Engineer: How does a nanobody grip a sheet where arginines lie beside exposed leucines and aromatic rings? That is the problem at this site on a DUF7718 domain-containing protein.

Target: MKLTRHTYLLTLNDRKRHEHVTEQGAVKQFTVQYETFIEGNWCPVIRYDTAHGFPHMDRIRPDDTVEKIPLLTKDLGEALTFADQDIDENWARYKEAYLKRKRA

Starting nanobody: EVQLVESGGGLVQPGGSLTLSCAASGSTFSIYDMAWYRQAPGKKRELVAEILDEGNTAYMDSVKGRFTISRDNAKNSVYLQMNSLRAEDTAVYYCAANDARDLYNTKNHWGQGTLVTVSS

Computed backbone of the complex, before any changes:
């Protein structure tokens, strides 16, 4: 099994953290997470992972409650690619939604 | 829990150099991504440089080419070599550690800070 891990800085205060495991060229598990730095802490906002045996997206709220949304893709490689692209393209929208809830 | 102690801050003239050091204890140093942050009075704390547990580095744009982050896992230490210092580099500099092996543990561990003053 091969572990791949990388951190991508989106801005000074925003990052994507990426981790996946492959076995014989196939994706077996992953975590791809968008985090924003607020008041001394990196706060996770969006997490895509395979922790429950299938790929899903977690929308994480400022009080650490979580909305879990299953991904419908059949293939973990496709799910990983989608997760990476979604965060790359949409992290700012996710940040804005998160901050609105923090102010509420 | 990891404990971090910064040292090496001081007063320096513009164009001068300083080396900051951060000594870690109380946990396995090699599992952490390490970073230097800084905070000027009335400003937000900002990331200056990061060195990952595997050795890769990143820098804020305004310090690229002037600052170098390094780590010595045998000495449980991270360093920031600061060259060509400018007045805007004046800040309290904080060492931070973040667990590289557990993406669900995003808490930074902070040192108490070391003051760098670049006086003109």
């Amino acid at each position: 099994m091969k572990l791949t891990r990388h951190t991508y800085l989106l801005t000074l205060n925003d990052r994507k953290r990426h981790e996946h495991v492959t076995e014989q060229g196939a994706v077996k598990q992953f975590t791809v997470q968008y985090e924003t730095f607020i008041e001394g802490n990196w706060c996770p906002v969006i997490r895509y992972d395979t922790a429950h045996g299938f790929p899903h997206m977690d929308r994480i709220r400022p009080d650490d409650t979580v909305e879990k949304i299953p991904l419908l893709t059949k293939d973990l490689g496709e799910a990983l690619t989608f997760a990476d692209q979604d965060i790359d393209e949409n992290w700012a929208r996710y940040k804005e939604a998160y901050l609105k809830r923090k102010r509420a | 829990e990891v404990q971090l102690v910064e040292s090496g801050g001081g007063l320096v003239q513009p164009g001068g150099s300083l080396t900051l050091s951060c000594a870690a204890s109380g946990s396995t140093f090699s599992i952490y991504d390490m970073a230097w942050y800084r905070q000027a009075p009335g400003k937000k704390r900002e990331l200056v440089a990061e060195i990952l547990d595997e050795g890769n580095t990143a820098y804020m744009d305004s310090v690229k080419g002037r600052f170098t982050i390094s780590r010595d896992n045998a000495k449980n230490s991270v360093y920031l070599q600061m060259n060509s210092l400018r007045a805007e580099d004046t800040a309290v500099y904080y060492c931070a550690a973040n667990d590289a092996r557990d993406l669900y543990n995003t808490k930074n561990h902070w040192g108490q800070g070391t003051l760098v003053t670049v006086s003109s």

Analyst: It has to accommodate both charged and greasy surface. Every structure and binding outcome here is a computed prediction, not a measurement. Numbering is sequential along each chain, without an antibody scheme.

Engineer: In the binder's CDR2, Glu50 grazes target Leu9 and Asn56 grazes His6. In CDR3, Tyr104 rests on target Arg47 and hydrogen-bonds to Asp49. Sort E50Y/N56I/Y104Q: stronger, weaker or no change?

Analyst: Weaker, by prediction, so the start stays. Tyr50 meets target Leu9 and hydrogen-bonds to Arg15, while Ile56 and Gln104 only skim His6 and Arg47. No single edit can be blamed.

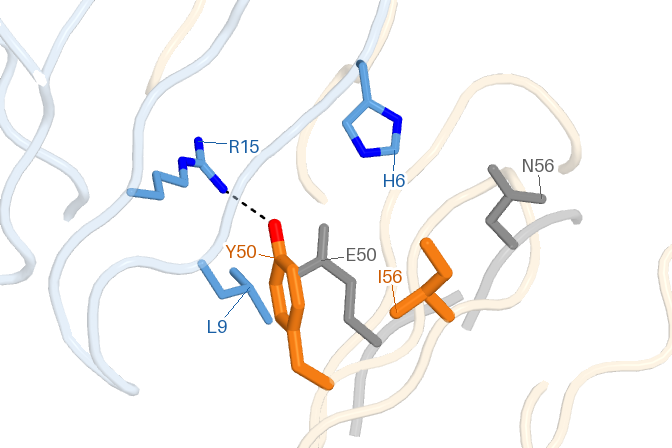
E50Y/N56I near target His6, Leu9 and Arg15, with old side chains gray, new ones orange and target residues blue. Only one of the repeated predictions is pictured each time, with dashes for its possible hydrogen bonds; the text goes by what most predictions agree on, which may be fewer bonds.

Engineer: CDR3's Leu103 lies against target Arg17, Glu19 and Thr31, its backbone bonded to Gln33. Does L103W improve affinity?

Analyst: Yes, predicted affinity improves, making this the running best. Trp103 keeps those contacts, adding packing against target Gln33 and a backbone hydrogen bond to Arg47. Binder Glu50 gains a salt bridge to target Arg15, though Tyr104 loses its Asp49 bond. The broad indole probably covers these long polar side chains better.

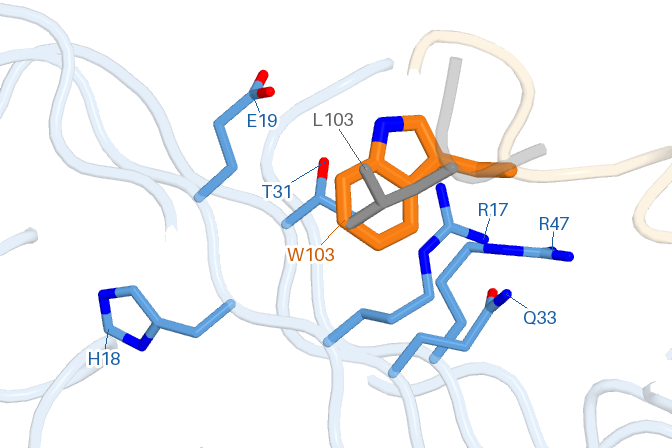
L103W among target Arg17, Glu19, Thr31, Gln33 and Arg47.

Engineer: CDR2's Leu52 sits against target Thr7. How would the binder fare with L52Y?

Analyst: Likely better than the running best, so it carries forward. Tyr52 still covers Thr7. Binder Glu54 and Asn108 gain hydrogen bonds to the target backbone and Leu47 reaches target Leu12, while binder Tyr37 and Glu54 lose links to Trp42 and Arg5. The benefit may lie in how the whole interface settles.

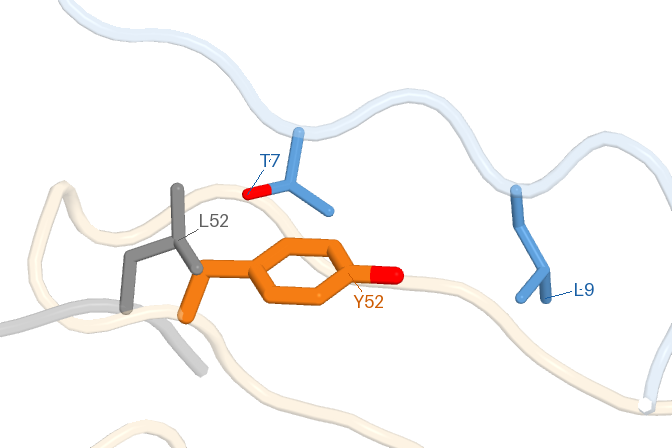
L52Y beside target Thr7 and Leu9.

Engineer: Binder Glu50 pairs with target Arg15, Tyr52 touches Thr7, and Asp102 in CDR3 bonds through its backbone to Arg17. Is binding better after E50D/Y52F/D102S?

Analyst: No, it's predicted to be far worse. Phe52 and Ser102 retain those contacts, but Asp50 loses the salt bridge, and binder Thr106 leaves target Trp42. Aspartate may be too short, although binder Asp33 picks up Arg15 and the edits aren't separated.

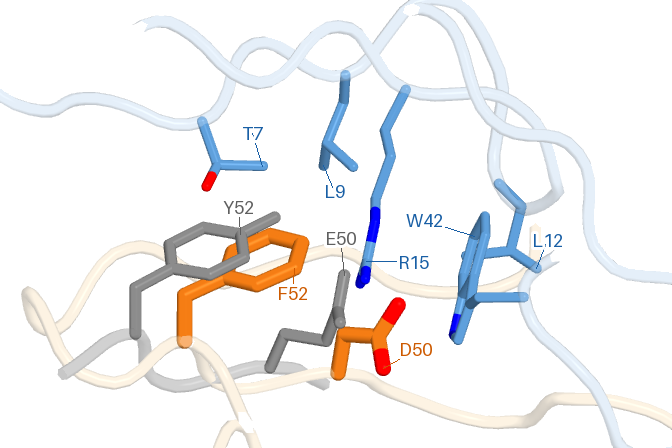
Y52F/E50D with target Thr7, Leu9, Leu12 and Arg15.

Engineer: CDR3's Thr106 nestles against target Glu35 and Trp42, hydrogen-bonding to the latter's backbone. Does T106N weaken the interaction?

Analyst: Yes, the modelled interaction weakens greatly. Asn106 hydrogen-bonds to both residues and still touches Trp42, so the contacts don't explain it. Threonine's branched shape may matter.

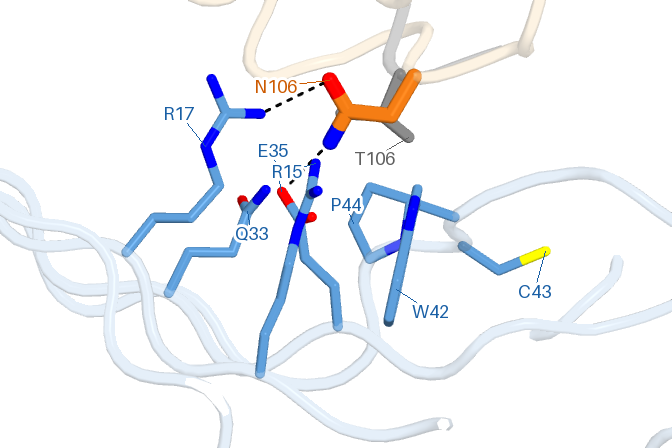
T106N near target Glu35, Trp42 and Pro44.

Engineer: Binder Tyr104 leans on target Arg47. Is binding lost with Y104V?

Analyst: No, predicted binding is preserved, though the edit isn't kept. Val104 merely brushes target Pro44 and Arg47, suggesting that the ring contributes little.

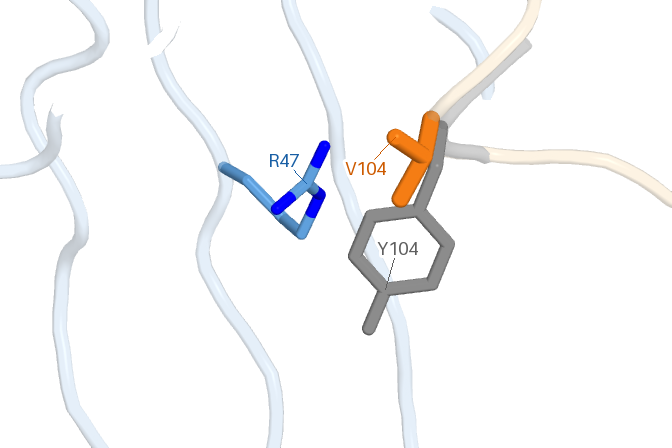
Y104V beside target Arg47.

Engineer: CDR2's Ala58 touches target Leu9, while CDR3's Tyr104 and Lys107 touch Arg47 and Asn41. Where does A58E/Y104E/K107N fall: stronger, weaker or no change?

Analyst: No change is predicted, and the running best stands. Glu58 and Asn107 keep their partners, while Glu104 hardly reaches Arg47. Making the binder more negative apparently isn't enough, even facing arginines.

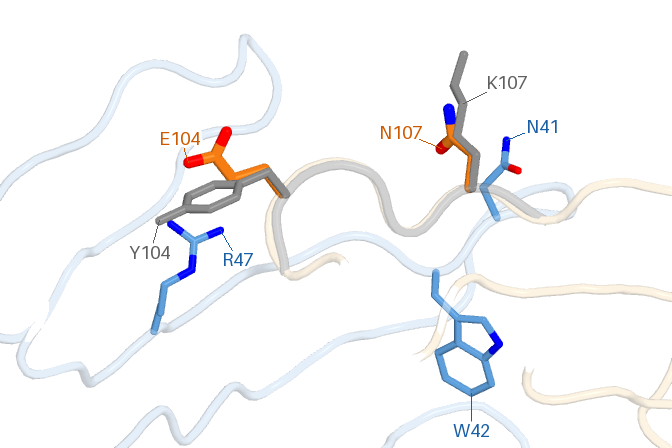
K107N/Y104E with target Asn41, Trp42 and Arg47.

Engineer: CDR2's Glu54 bonds to target Thr7's backbone. In CDR3, Ala100's backbone bonds to target Arg17, and Lys107 meets Asn41. Does E54W/A100S/K107N improve affinity?

Analyst: No, computed affinity is steady, and nothing carries forward. Trp54 gives up the bond and skims target Arg5, while Ser100 and Asn107 preserve their contacts. Binder Tyr37 regains its bond to target Trp42, perhaps compensating.

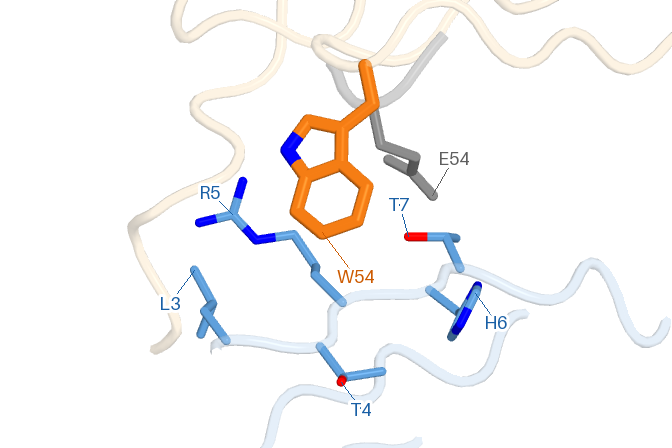
E54W near target Arg5, His6 and Thr7.

Engineer: Binder Asn56 now lies against target His6. How would N56F fare against the running best?

Analyst: Likely far worse. Phe56 also lies against His6, so the contacts leave the drop unexplained. This spot may need a small polar side chain.

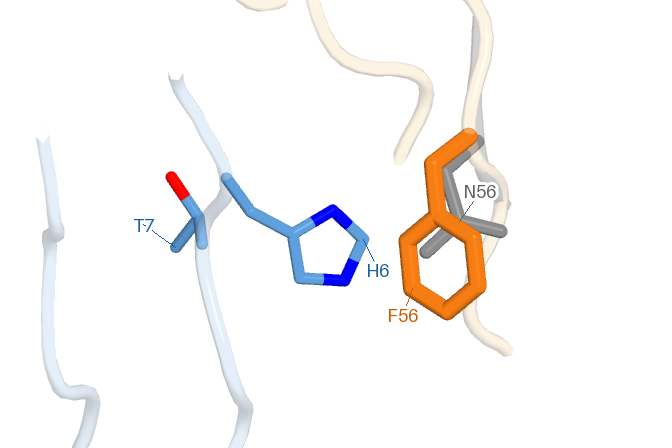
N56F beside target His6 and Thr7.

Engineer: In CDR2, Asp53 forms a salt bridge with target Arg5, Asn56 touches His6, and Ala58 touches Leu9. Is binding better after D53T/N56H/A58R, or not?

Analyst: It's much worse in the prediction. Thr53 loses the salt bridge, His56 stays on His6, and Arg58 adds a bond to target Thr7's backbone. Binder Glu54 and Asn108 lose their bonds to the target backbone. Lost charge pairing or extra bulk at 56 could each contribute.

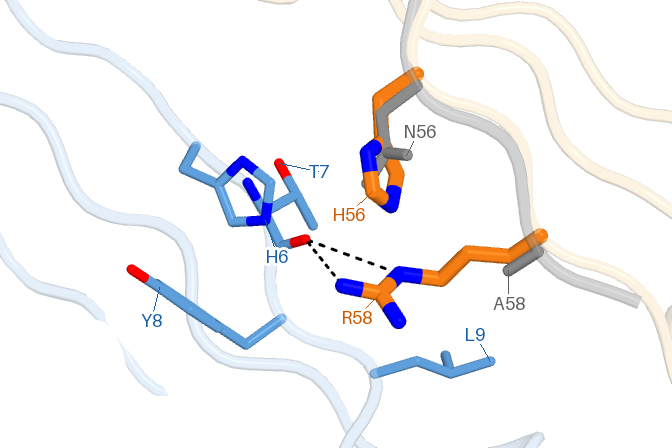
A58R/N56H along target His6, Thr7, Tyr8 and Leu9.

Engineer: Binder Ala100 holds target Arg17 through a backbone hydrogen bond. Does A100S alone weaken the interaction?

Analyst: No, the modelled interaction is essentially unaffected, and alanine stays. Ser100 makes the same bond, which presumably works with either small side chain.

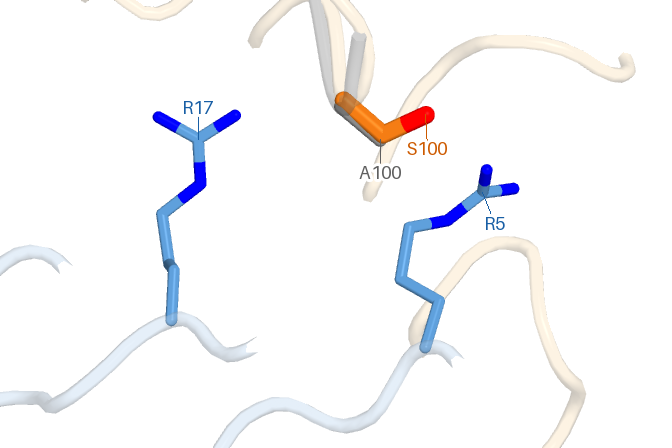
A100S with target Arg5 and Arg17.

Engineer: Binder Tyr52 touches target Thr7. In CDR3, Arg101 sits near the like-charged target Arg5, and Asn108 hydrogen-bonds to Gly40 and Asn41. Is binding lost with Y52F/R101N/N108D?

Analyst: Yes, predicted binding declines sharply. Phe52 remains on Thr7 and Asn101 bonds to Arg5, but Asp108 loses both hydrogen bonds. That loss may matter, as may the missing hydroxyl at 52; this variant can't distinguish them.

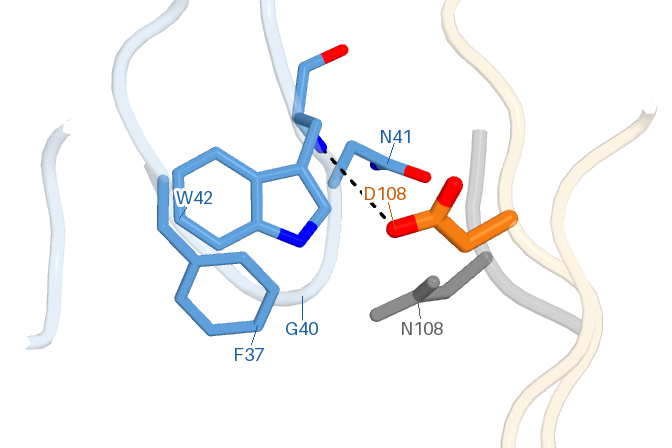
N108D near target Phe37, Gly40, Asn41 and Trp42.

Engineer: Binder Glu54 bonds to target Thr7's backbone. Sort E54W alone: stronger, weaker or no change?

Analyst: No change is expected, so glutamate stays. Trp54 trades the bond for packing against target His6, and binder Tyr37 again bonds to target Trp42. The exchange seems roughly even.

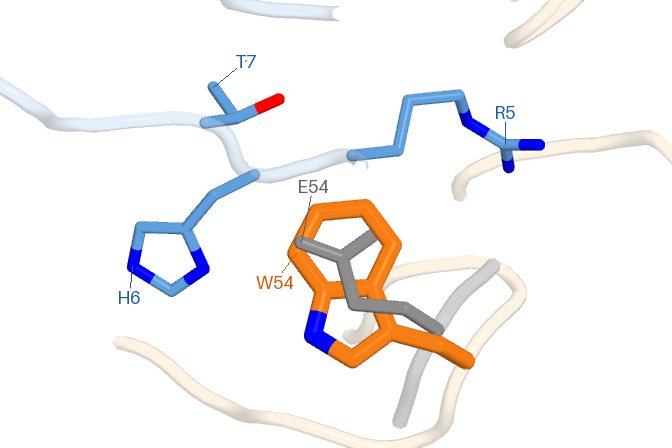
E54W alongside target Arg5, His6 and Thr7.

Engineer: Binder Arg101 puts positive charge near target Arg5. Does R101G improve affinity?

Analyst: No, predicted affinity drops. Gly101 has only glancing contact with target Arg5 and Arg17. Glycine may loosen the loop, outweighing any relief from repulsion.

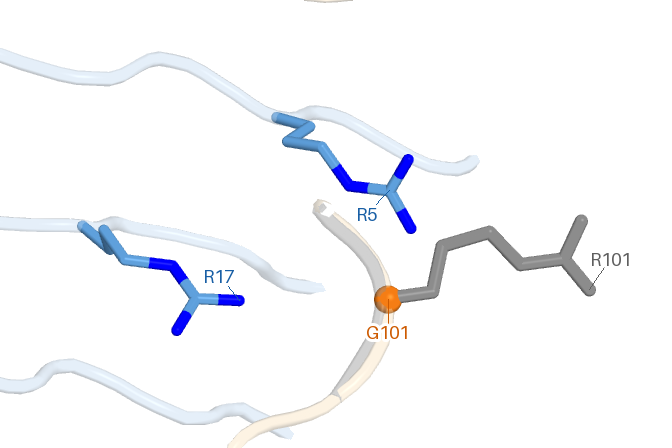
R101G near target Arg5 and Arg17.

Engineer: Binder Tyr52 and Glu54 both engage target Thr7, and Ala100 bonds to Arg17. Were the binder to carry Y52N/E54R/A100S, how would it fare?

Analyst: Likely far worse than the running best. Asn52 and Arg54 bond to the target backbone at Thr7 and Arg5, but binder Glu50 loses its bridge to Arg15. Since A100S alone is neutral, suspicion falls on the lost ring or the added positive charge.

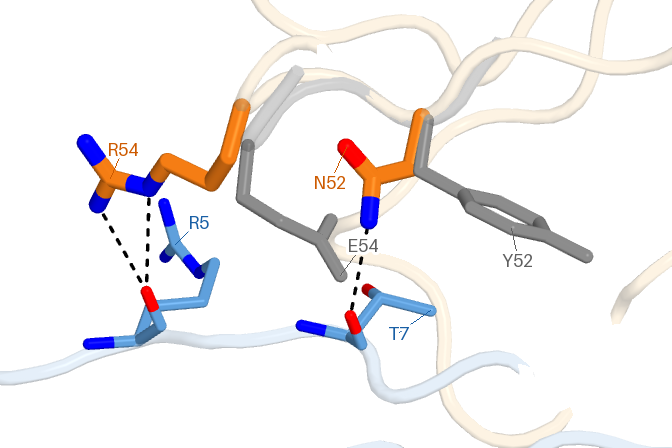
E54R/Y52N near target Arg5 and Thr7, with the old binder overlaid on the new pose.

Engineer: Besides those Thr7 contacts from binder Tyr52 and Glu54, CDR3's Asn98 hydrogen-bonds to target Arg15. Is binding better after Y52I/E54R/N98Q?

Analyst: No, computed binding is far worse. Ile52 and Gln98 keep their partners, Arg54 finds no lasting one, and binder Asn108 loses its bonds to target Gly40 and Asn41. Again, tyrosine's removal and arginine's arrival are plausible causes, but neither is isolated.

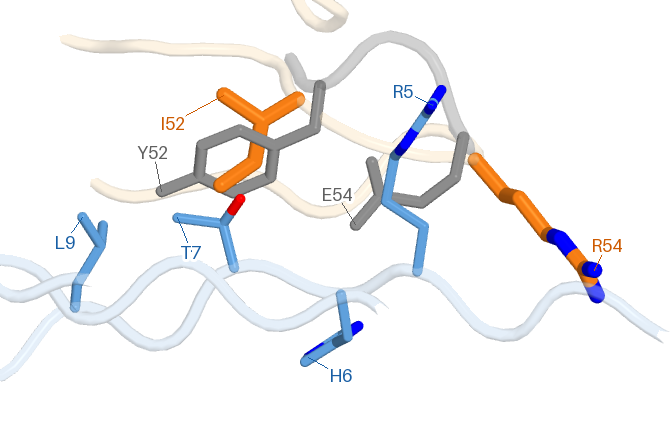
Y52I/E54R with target Arg5, His6, Thr7 and Leu9.

Engineer: In CDR3, Asp99 grazes target Arg17, Arg101 sits near Arg5, and Tyr104 rests on Arg47. Does D99N/R101Y/Y104E weaken the interaction?

Analyst: No, the predicted interaction tightens, and all three edits are kept. Tyr101 lies against target Arg5, while Asn99 and Glu104 make only faint contacts. Replacing repulsion with a ring suited to arginine's flat, charged group is a plausible reason, though no edit earns sole credit.

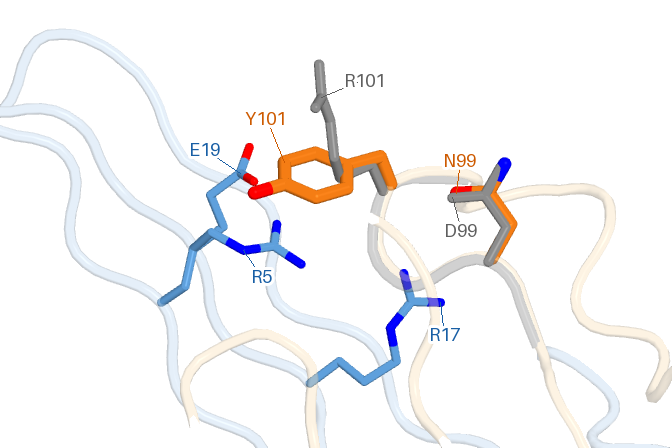
R101Y/D99N near target Arg5, Arg17 and Glu19.

Engineer: Which design is best overall?

Analyst: The one carrying L52Y/D99N/R101Y/L103W/Y104E, predicted to bind far better than the start, with a confidently modelled interface.

Final nanobody: EVQLVESGGGLVQPGGSLTLSCAASGSTFSIYDMAWYRQAPGKKRELVAEIYDEGNTAYMDSVKGRFTISRDNAKNSVYLQMNSLRAEDTAVYYCAANNAYDWENTKNHWGQGTLVTVSS

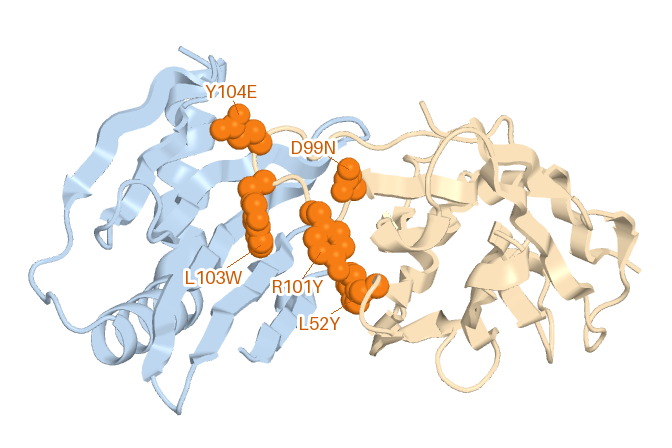
The final complex, with the target pale blue, the binder pale orange and the changed side chains as orange spheres.

Engineer: What does this target want from a binder?

Analyst: The predictions favor aromatic rings over its polar strands: tryptophan at 103 across target Arg17, Glu19, Thr31 and Gln33, tyrosine at 52 on Thr7 and, less certainly, tyrosine at 101 against Arg5. They favor keeping binder Asn56 and Thr106 and, judging from combined edits, the salt bridges of Glu50 and Asp53 and the hydrogen bonds of Asn108. The unedited framework covers the greasy patches, with Leu47 and Met60 at target Leu9 and Leu12, and Tyr37 and Trp110 at target Phe37.

Binder positions 54, 100, 104 and 107 tolerate some change. The predictions disfavor a bulky ring at 56, asparagine at 106, glycine at 101, and the combinations that replace Tyr52 or add arginine to CDR2.